The starting design was a nanobody against the phage head-tail adapter protein from Staphylococcus. All structures and binding outcomes described here were computed, not measured.

Target sequence: MAYHFNNKIKIVERVSSGPMPDSYKEKLIAKPWSDIKTIRGNEFIGSGLTASEIPVRFIIRYREGITASQRIKWKDLDFYIESVQNDNGLNRTLTIYAKAYK

Starting nanobody: EVQLVESGGGLVQPGGSLTLSCAASGFTNDIALSAWYRQAPGKKRELVAGVILGVFPRYMDSVKGRFTISRDNAKNSVYLQMNSLRAEDTAVYYCAAAEFGGPNQLYWGQGTLVTVSS

A model of the two together, with the target as the first chain:
């Protein structure tokens, strides 16, 4: 199966930016090229899915330092990361399981 | 009140083209899913094309390469460009949508008739 790494994404992490407990800013972790996948069209029908639970997978080339505490920005969309998988443990690609939020 | 209003249906010859439009109003959140369904007489309603998260188009196999779905965020509208039309594309076409964080359901328009005939 071939991946198409033709979408530039940003992977960011919230870091403390001051003494207040809710003072955060975003630190850029990476700007990798990604393949991006989601549900097939026929999976819209009759499944009970809510729009807020649509899974999106970002596939990037392997790199260290990508964790579930981080977030992804792509186009005008923000995603929280649910998990990061080293595909088959081979250090070739990561599959990042994410969901969009607003 | 949420409303979806389709337009652009009509009579067209085989091989012809039509553009369907769907204007959305009354949504309080961004639209997460937009879709076109169709229903021919005596048949079940079927998904024709959809846009997931505004950025992932999906098509049923029989329309790939002939139909194109697109969305105009500024007009809150979704379009279906239908080219190389065939008699089997004759159906009532329905616009459907779901919003972020909203109820677990699709909203539906009233439908627009497309007839492909000589």
């Amino acid at each position: 199966m071939a991946y198409h790494f033709n979408n530039k994404i940003k992977i960011v992490e919230r870091v403390s930016s001051g003494p207040m407990p809710d003072s955060y800013k975003e630190k850029l972790i990476a700007k990798p090229w990604s393949d991006i996948k989601t549900i097939r069209g026929n999976e819209f029908i009759g499944s009970g899915l809510t729009a807020s639970e649509i899974p999106v997978r970002f596939i990037i080339r392997y790199r260290e330092g990508i964790t579930a505490s981080q977030r992804i920005k792509w186009k005008d969309l923000d995603f929280y990361i649910e998990s990061v998988q080293n595909d088959n443990g081979l250090n070739r690609t990561l599959t990042i399981y994410a969901k969009a939020y607003k | 009140e949420v409303q979806l209003v389709e337009s652009g249906g009509g009579l067209v010859q085989p091989g012809g083209s039509l553009t369907l439009s769907c204007a959305a109003s009354g949504f309080t959140n961004d639209i997460a899913l937009s879709a076109w369904y169709r229903q021919a007489p005596g048949k079940k309603r079927e998904l024709v094309a959809g846009v997931i998260l505004g950025v992932f188009p999906r098509y049923m196999d029989s329309v790939k390469g002939r139909f194109t779905i697109s969305r105009d965020n500024a007009k809150n509208s979704v379009y279906l460009q239908m080219n190389s039309l065939r008699a089997e594309d004759t159906a009532v076409y329905y616009c459907a949508a779901a919003e972020f964080g909203g109820p677990n359901q699709l909203y539906w328009g009233q439908g627009t008739l497309v007839t492909v005939s000589s």

Residues are numbered sequentially along each chain, not by an antibody scheme. The nanobody sat on a largely hydrophobic surface. In CDR2, I52 lay against target I39, F44 and I54, L53 against target A100, V55 against target W74 and L77, and F56 against target I36, T38, V56 and W74. Binder R58 hydrogen-bonded to the backbone of target I39.

In CDR1, D30 formed a salt bridge with target K102, A32 touched target A51, and L33 met target F44 and I54. In CDR3, F100 rested on target A100 and K102, and N104 hydrogen-bonded to the backbone of target G48. Framework L47 covered target F44 and I45.

## Variant 1: I52→L and L53→Q

The mutations I52→L and L53→Q were predicted to be very harmful. No reliable pose emerged to compare with the old contacts. Putting polar glutamine where leucine had touched target A100 may have been costly, but its effect could not be separated from the reshaping of binder position 52.

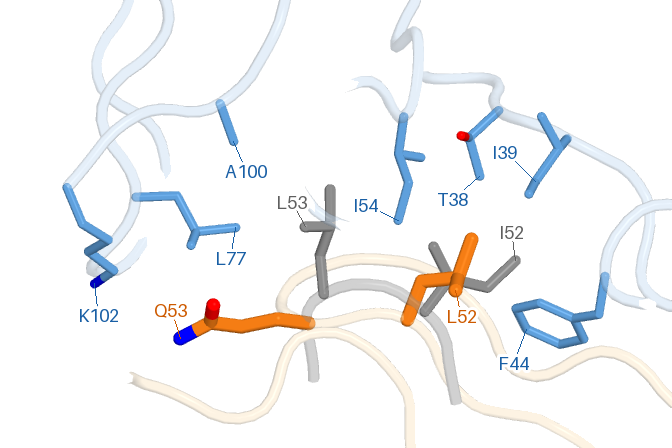
I52→L and L53→Q laid onto the earlier pose near target I39, F44, I54 and A100, with old side chains gray, new ones orange and target residues blue. Here and below, any dashes link polar atoms that lie close in one sampled model; the description keeps to bonds found in a majority of the models.

## Variant 2: N104→G

With N104→G, the design ranked about level with the start and was not kept. Glycine gave up the hydrogen bond to target G48 and only grazed target L49, T50 and A51, while binder L47 and I52 lost touch with target F44. The asparagine side chain apparently added little overall.

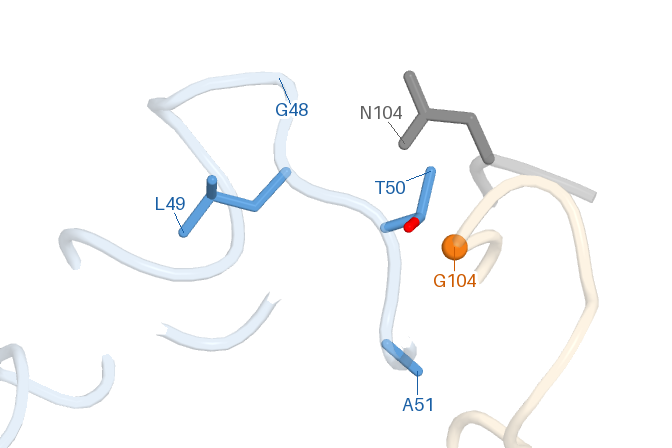
N104→G beside target G48, L49, T50 and A51.

## Variant 3: F56→M and F100→D

Combining F56→M with F100→D came out far behind the start in the prediction, and the complex could not be placed with confidence. Two aromatic rings were gone, one from the patch around target I36 and W74 and one from target A100 and K102. Lost nonpolar contact was a plausible cause, though either mutation could have been responsible.

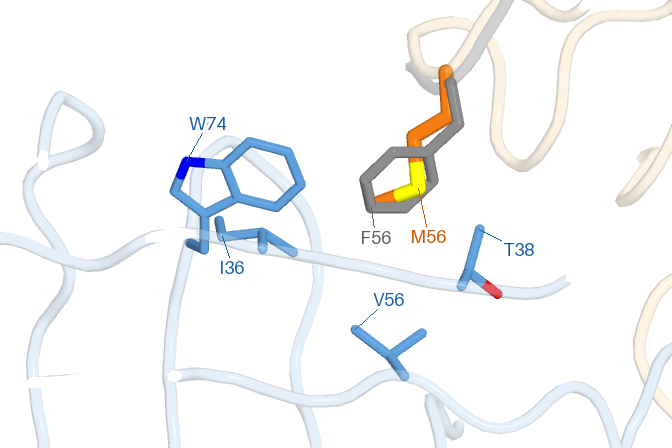
F56→M laid onto the earlier pose near target I36, T38, V56 and W74.

## Variant 4: A32→V and N104→D

The predicted effect of A32→V with N104→D was strongly negative. Without a dependable pose, the reason stayed uncertain. Valine may have crowded target A51, or aspartate, whose charged side chain cannot donate a hydrogen bond, may have suited the backbone around target G48 poorly.

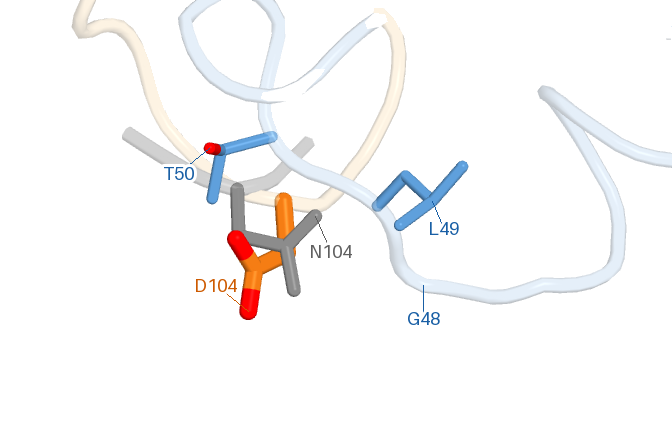
N104→D beside target G48, L49 and T50.

## Variant 5: F100→W

F100→W was predicted to be helpful, and this variant became the best design so far. Tryptophan kept the contacts with target A100 and K102 and added target A51 and Y101. Nearby, binder L53 shifted from target A100 to A51, which binder A32 no longer touched. The larger ring probably helped by spanning the gap between the target's C-terminal end and its helical A51.

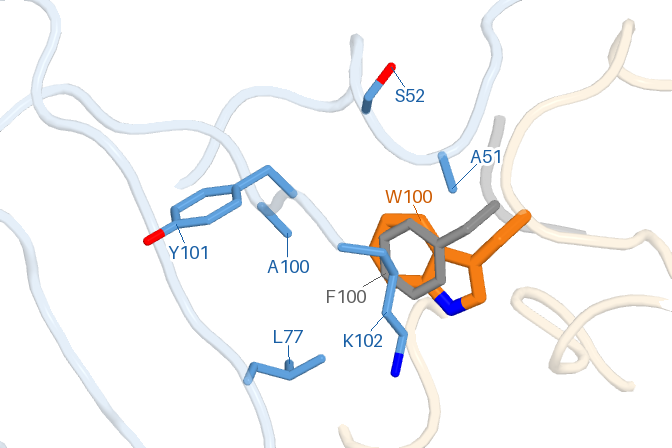
F100→W among target A51, L77, A100, Y101 and K102.

## Variant 6: I52→L and P57→K

Adding I52→L and P57→K to the W100 design made it rank lower. Leucine touched target I54 just as isoleucine had, and neither proline nor lysine at binder position 57 made lasting contact. Binder L47 and R58 both lost target G41. Removing the rigid proline may have loosened CDR2, although that mutation was never tried alone.

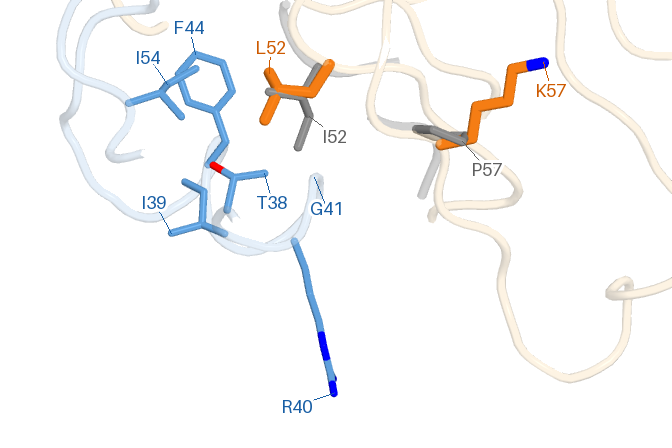
I52→L and P57→K near target I39, G41, F44 and I54.

## Variant 7: N104→G alongside W100

N104→G, now made in the W100 design, was predicted to be harmless but brought no gain and was not retained. Here asparagine had hydrogen-bonded to the backbones of target F44 and L49, whereas glycine merely brushed target G48, L49 and T50. Surface hydrogen bonds compete with water, which may explain why losing them cost so little.

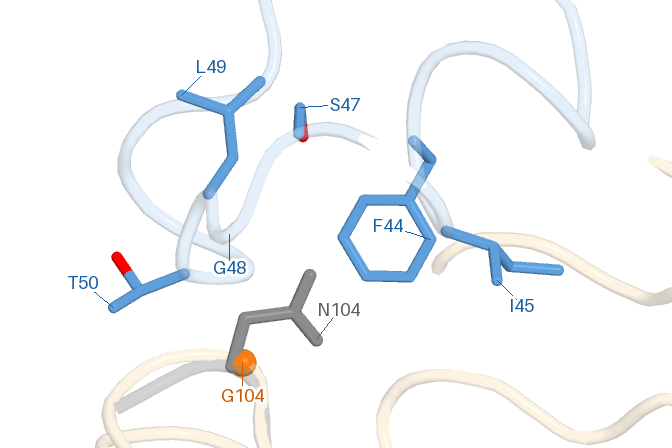
N104→G beside target F44, G48, L49 and T50.

## Variant 8: R58→E

The charge reversal R58→E came out behind the best design so far. Arginine had hydrogen-bonded to the backbone of target I39 and lain along target R40 and G41. Glutamate still touched target R40 but bonded to the backbone of target G41 instead. No salt bridge appeared despite the opposite charges, suggesting that arginine's reach and hydrogen-bond donors suited this stretch better.

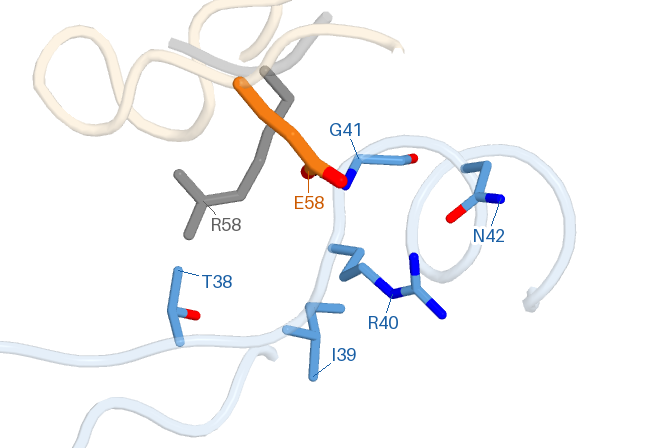
R58→E beside target I39, R40 and G41.

## Variant 9: L33→Y and I52→L

Together, L33→Y and I52→L came out ahead in the prediction, and both were carried forward with W100. Binder position 33, previously touching only target F44, now also reached target G41 and I45. Binder L52 added target I39, G41 and F44 to the existing contact with target I54, and binder N104 gained a hydrogen bond to the backbone of target I45.

Fuller coverage around the target's helical G41 and F44 seemed to outweigh contacts lost by binder Y37, L47 and L53. Since I52→L had also appeared in two lower-ranking pairs, its value may have depended on its partner.

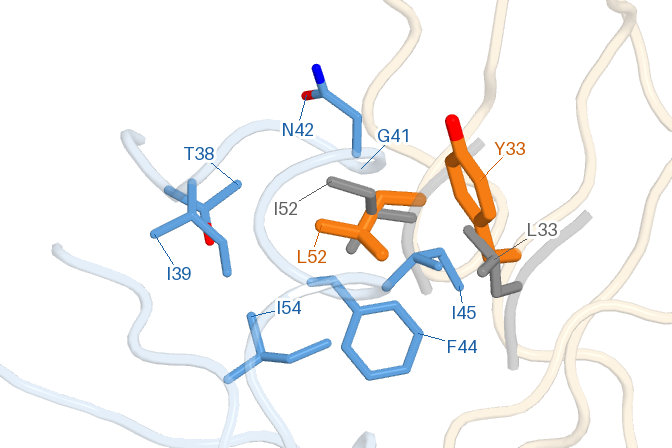
L33→Y and I52→L near target I39, G41, F44, I45 and I54.

## Variant 10: Y33→F

Y33→F had a negative predicted effect, so tyrosine stayed. Phenylalanine met the same target residues, G41, F44 and I45. Elsewhere, binder L52 lost target G41 and binder W100 lost target L77 and Y101, while binder L53 and R58 gained contacts. The comparison pointed to a role for the tyrosine hydroxyl, but the contacts at that position did not explain it.

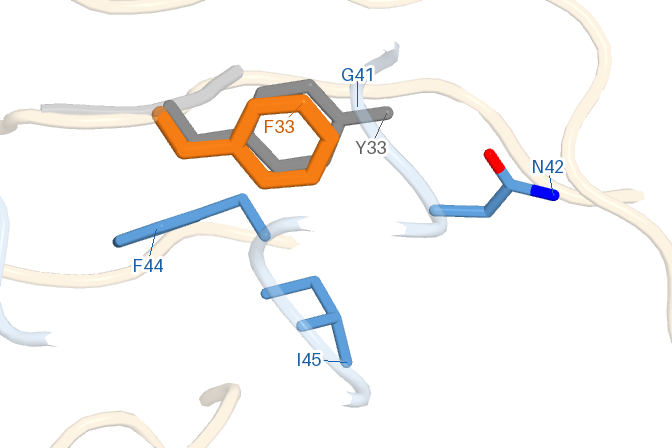
Y33→F beside target G41, N42, F44 and I45.

## Variant 11: N104→W and L106→V

The variant carrying N104→W and L106→V ranked far lower than the best design so far. Asparagine had hydrogen-bonded to the backbones of target F44, I45 and L49. Tryptophan had only a main-chain bond to target L49, though it extended to target A51 and I54. Valine preserved the contact with target I45.

Binder L52 lost target I39, and binder W100 lost target L77. Because glycine had been tolerated at binder position 104, disruption by the bulky ring seemed likelier than a need for the old bonds, but L106→V may also have contributed.

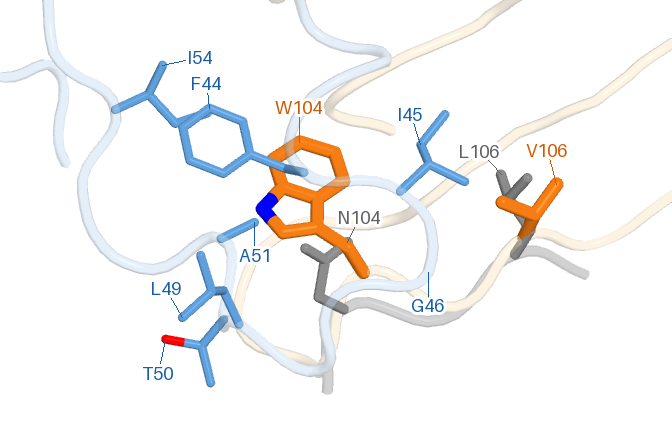
N104→W and L106→V near target F44, I45, L49, A51 and I54.

## Variant 12: W100→M

W100→M was predicted to be severely harmful. Tryptophan had spanned target A51, L77, A100, Y101 and K102, of which methionine retained only A51. The salt bridge from binder D30 to target K102 also disappeared. Taken with the gain from F100→W, this suggested that the site called for a broad, flat ring and that hydrophobicity alone was insufficient.

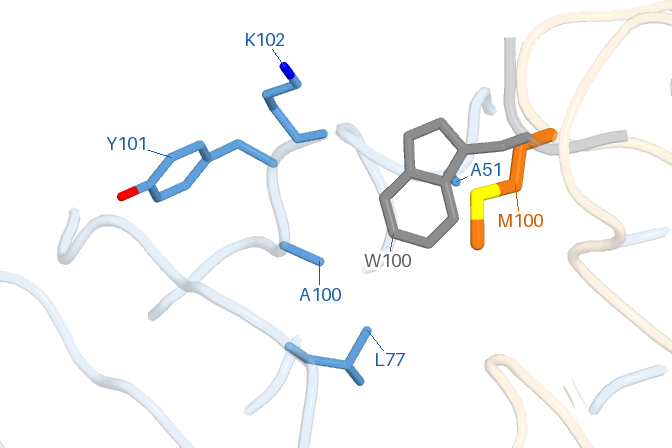
W100→M among target A51, L77, A100, Y101 and K102.

## Variant 13: L53→S and F56→V

With L53→S and F56→V, the design fell far behind in the prediction and had no trustworthy pose. Leucine had rested on target I54, and phenylalanine on target I36, T38, V56 and W74. Both replacements were smaller, and serine was also polar, so the pair probably left hydrophobic target surface uncovered.

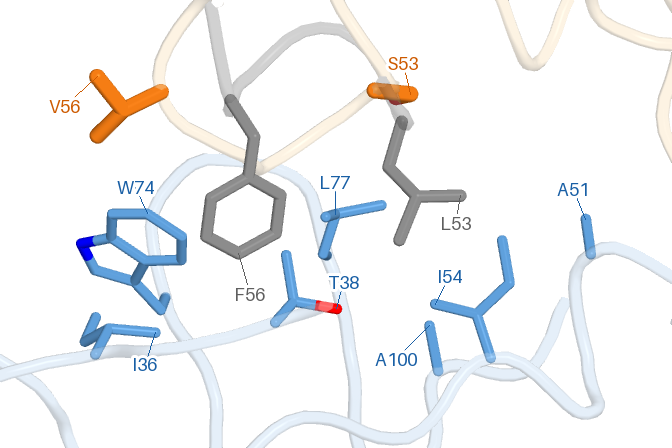
L53→S and F56→V laid onto the earlier pose near target I36, T38, I54 and W74.

## Variant 14: L52→H and L53→G

L52→H paired with L53→G had a large negative predicted effect, and the binding arrangement was left unresolved. Both leucines had touched target I54, with binder L52 also meeting target I39, G41 and F44. A polar ring next to a residue with no side chain plausibly matched this greasy patch poorly, though their separate costs were unknown.

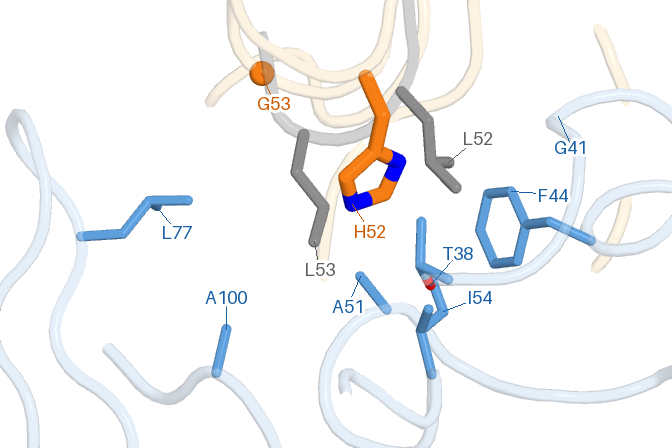
L52→H and L53→G laid onto the earlier pose near target G41, F44, A51 and I54.

## Variant 15: V55→W and N104→G

The predicted effect of V55→W with N104→G was positive, and both mutations joined the best design so far. Tryptophan kept valine's contacts with target W74, K75 and L77 and added a hydrogen bond to target D76. Glycine replaced asparagine's bonds with a main-chain hydrogen bond to target G46, and binder F56 lost target V56.

The earlier neutral results for N104→G made tryptophan, which offers both a nonpolar face and an NH donor, the likelier source of the gain. The surrounding design had since changed, however, so glycine may have shared in it.

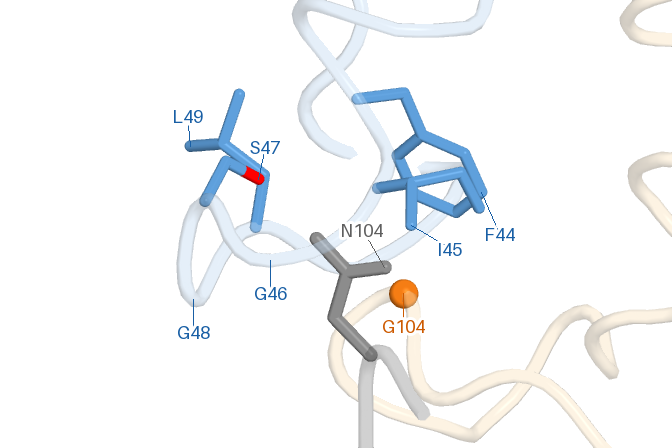
N104→G beside target F44, I45, G46 and L49.

## Variant 16: L52→Y and P103→A

Introducing L52→Y and P103→A made the design rank much lower, and no convincing pose was found. Tyrosine may have been too large for leucine's place among target I39, G41, F44 and I54. Alternatively, replacing the proline that touched target G48 may have relaxed CDR3.

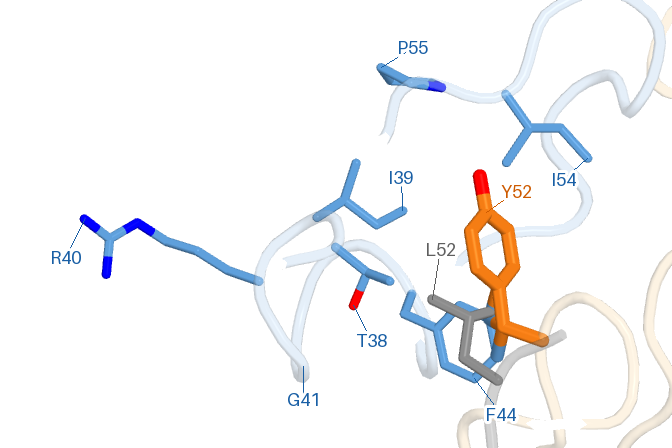
L52→Y laid onto the earlier pose near target I39, G41, F44 and I54.

## The final design

Variant 15 was the best overall. It carried L33→Y, I52→L, V55→W, F100→W and N104→G, ranked far higher than the start, and had a confidently predicted interface.

Final nanobody: EVQLVESGGGLVQPGGSLTLSCAASGFTNDIAYSAWYRQAPGKKRELVAGVLLGWFPRYMDSVKGRFTISRDNAKNSVYLQMNSLRAEDTAVYYCAAAEWGGPGQLYWGQGTLVTVSS

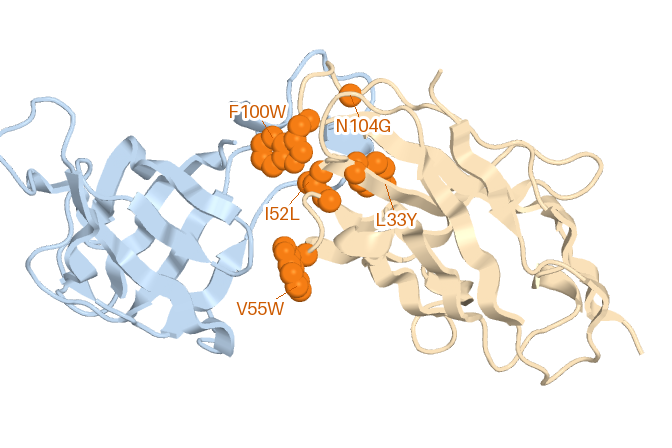
The whole final complex, with the target pale blue, the binder pale orange and side chains that differ from the start as orange spheres.

## What the predictions favored

The clearest preferences were for tryptophan at binder position 100, bridging target A51 and A100 to K102, and tyrosine at binder position 33, against target G41, F44 and I45. Phenylalanine ranked lower at both. Beside the tryptophan's site, acidic binder D30 paired with target K102.

In CDR2, the favored combination was leucine at 52 and 53 around target I54, phenylalanine at 56 against target I36, T38 and W74, and tryptophan at 55 along target W74 to L77. That evidence came from paired mutations and was less specific. Binder position 58 preferred arginine to glutamate, while position 104 accepted asparagine or glycine against the target's loop backbone.

The predictions argued against giving up the ring at binder position 100. With less certainty about each mutation, they also disfavored small or polar residues at 53, nonaromatic ones at 56, polar rings at 52, bulk or negative charge at 104, and loss of the prolines at 57 and 103. Overall, they favored broad aromatic contacts around a closely fitted aliphatic center.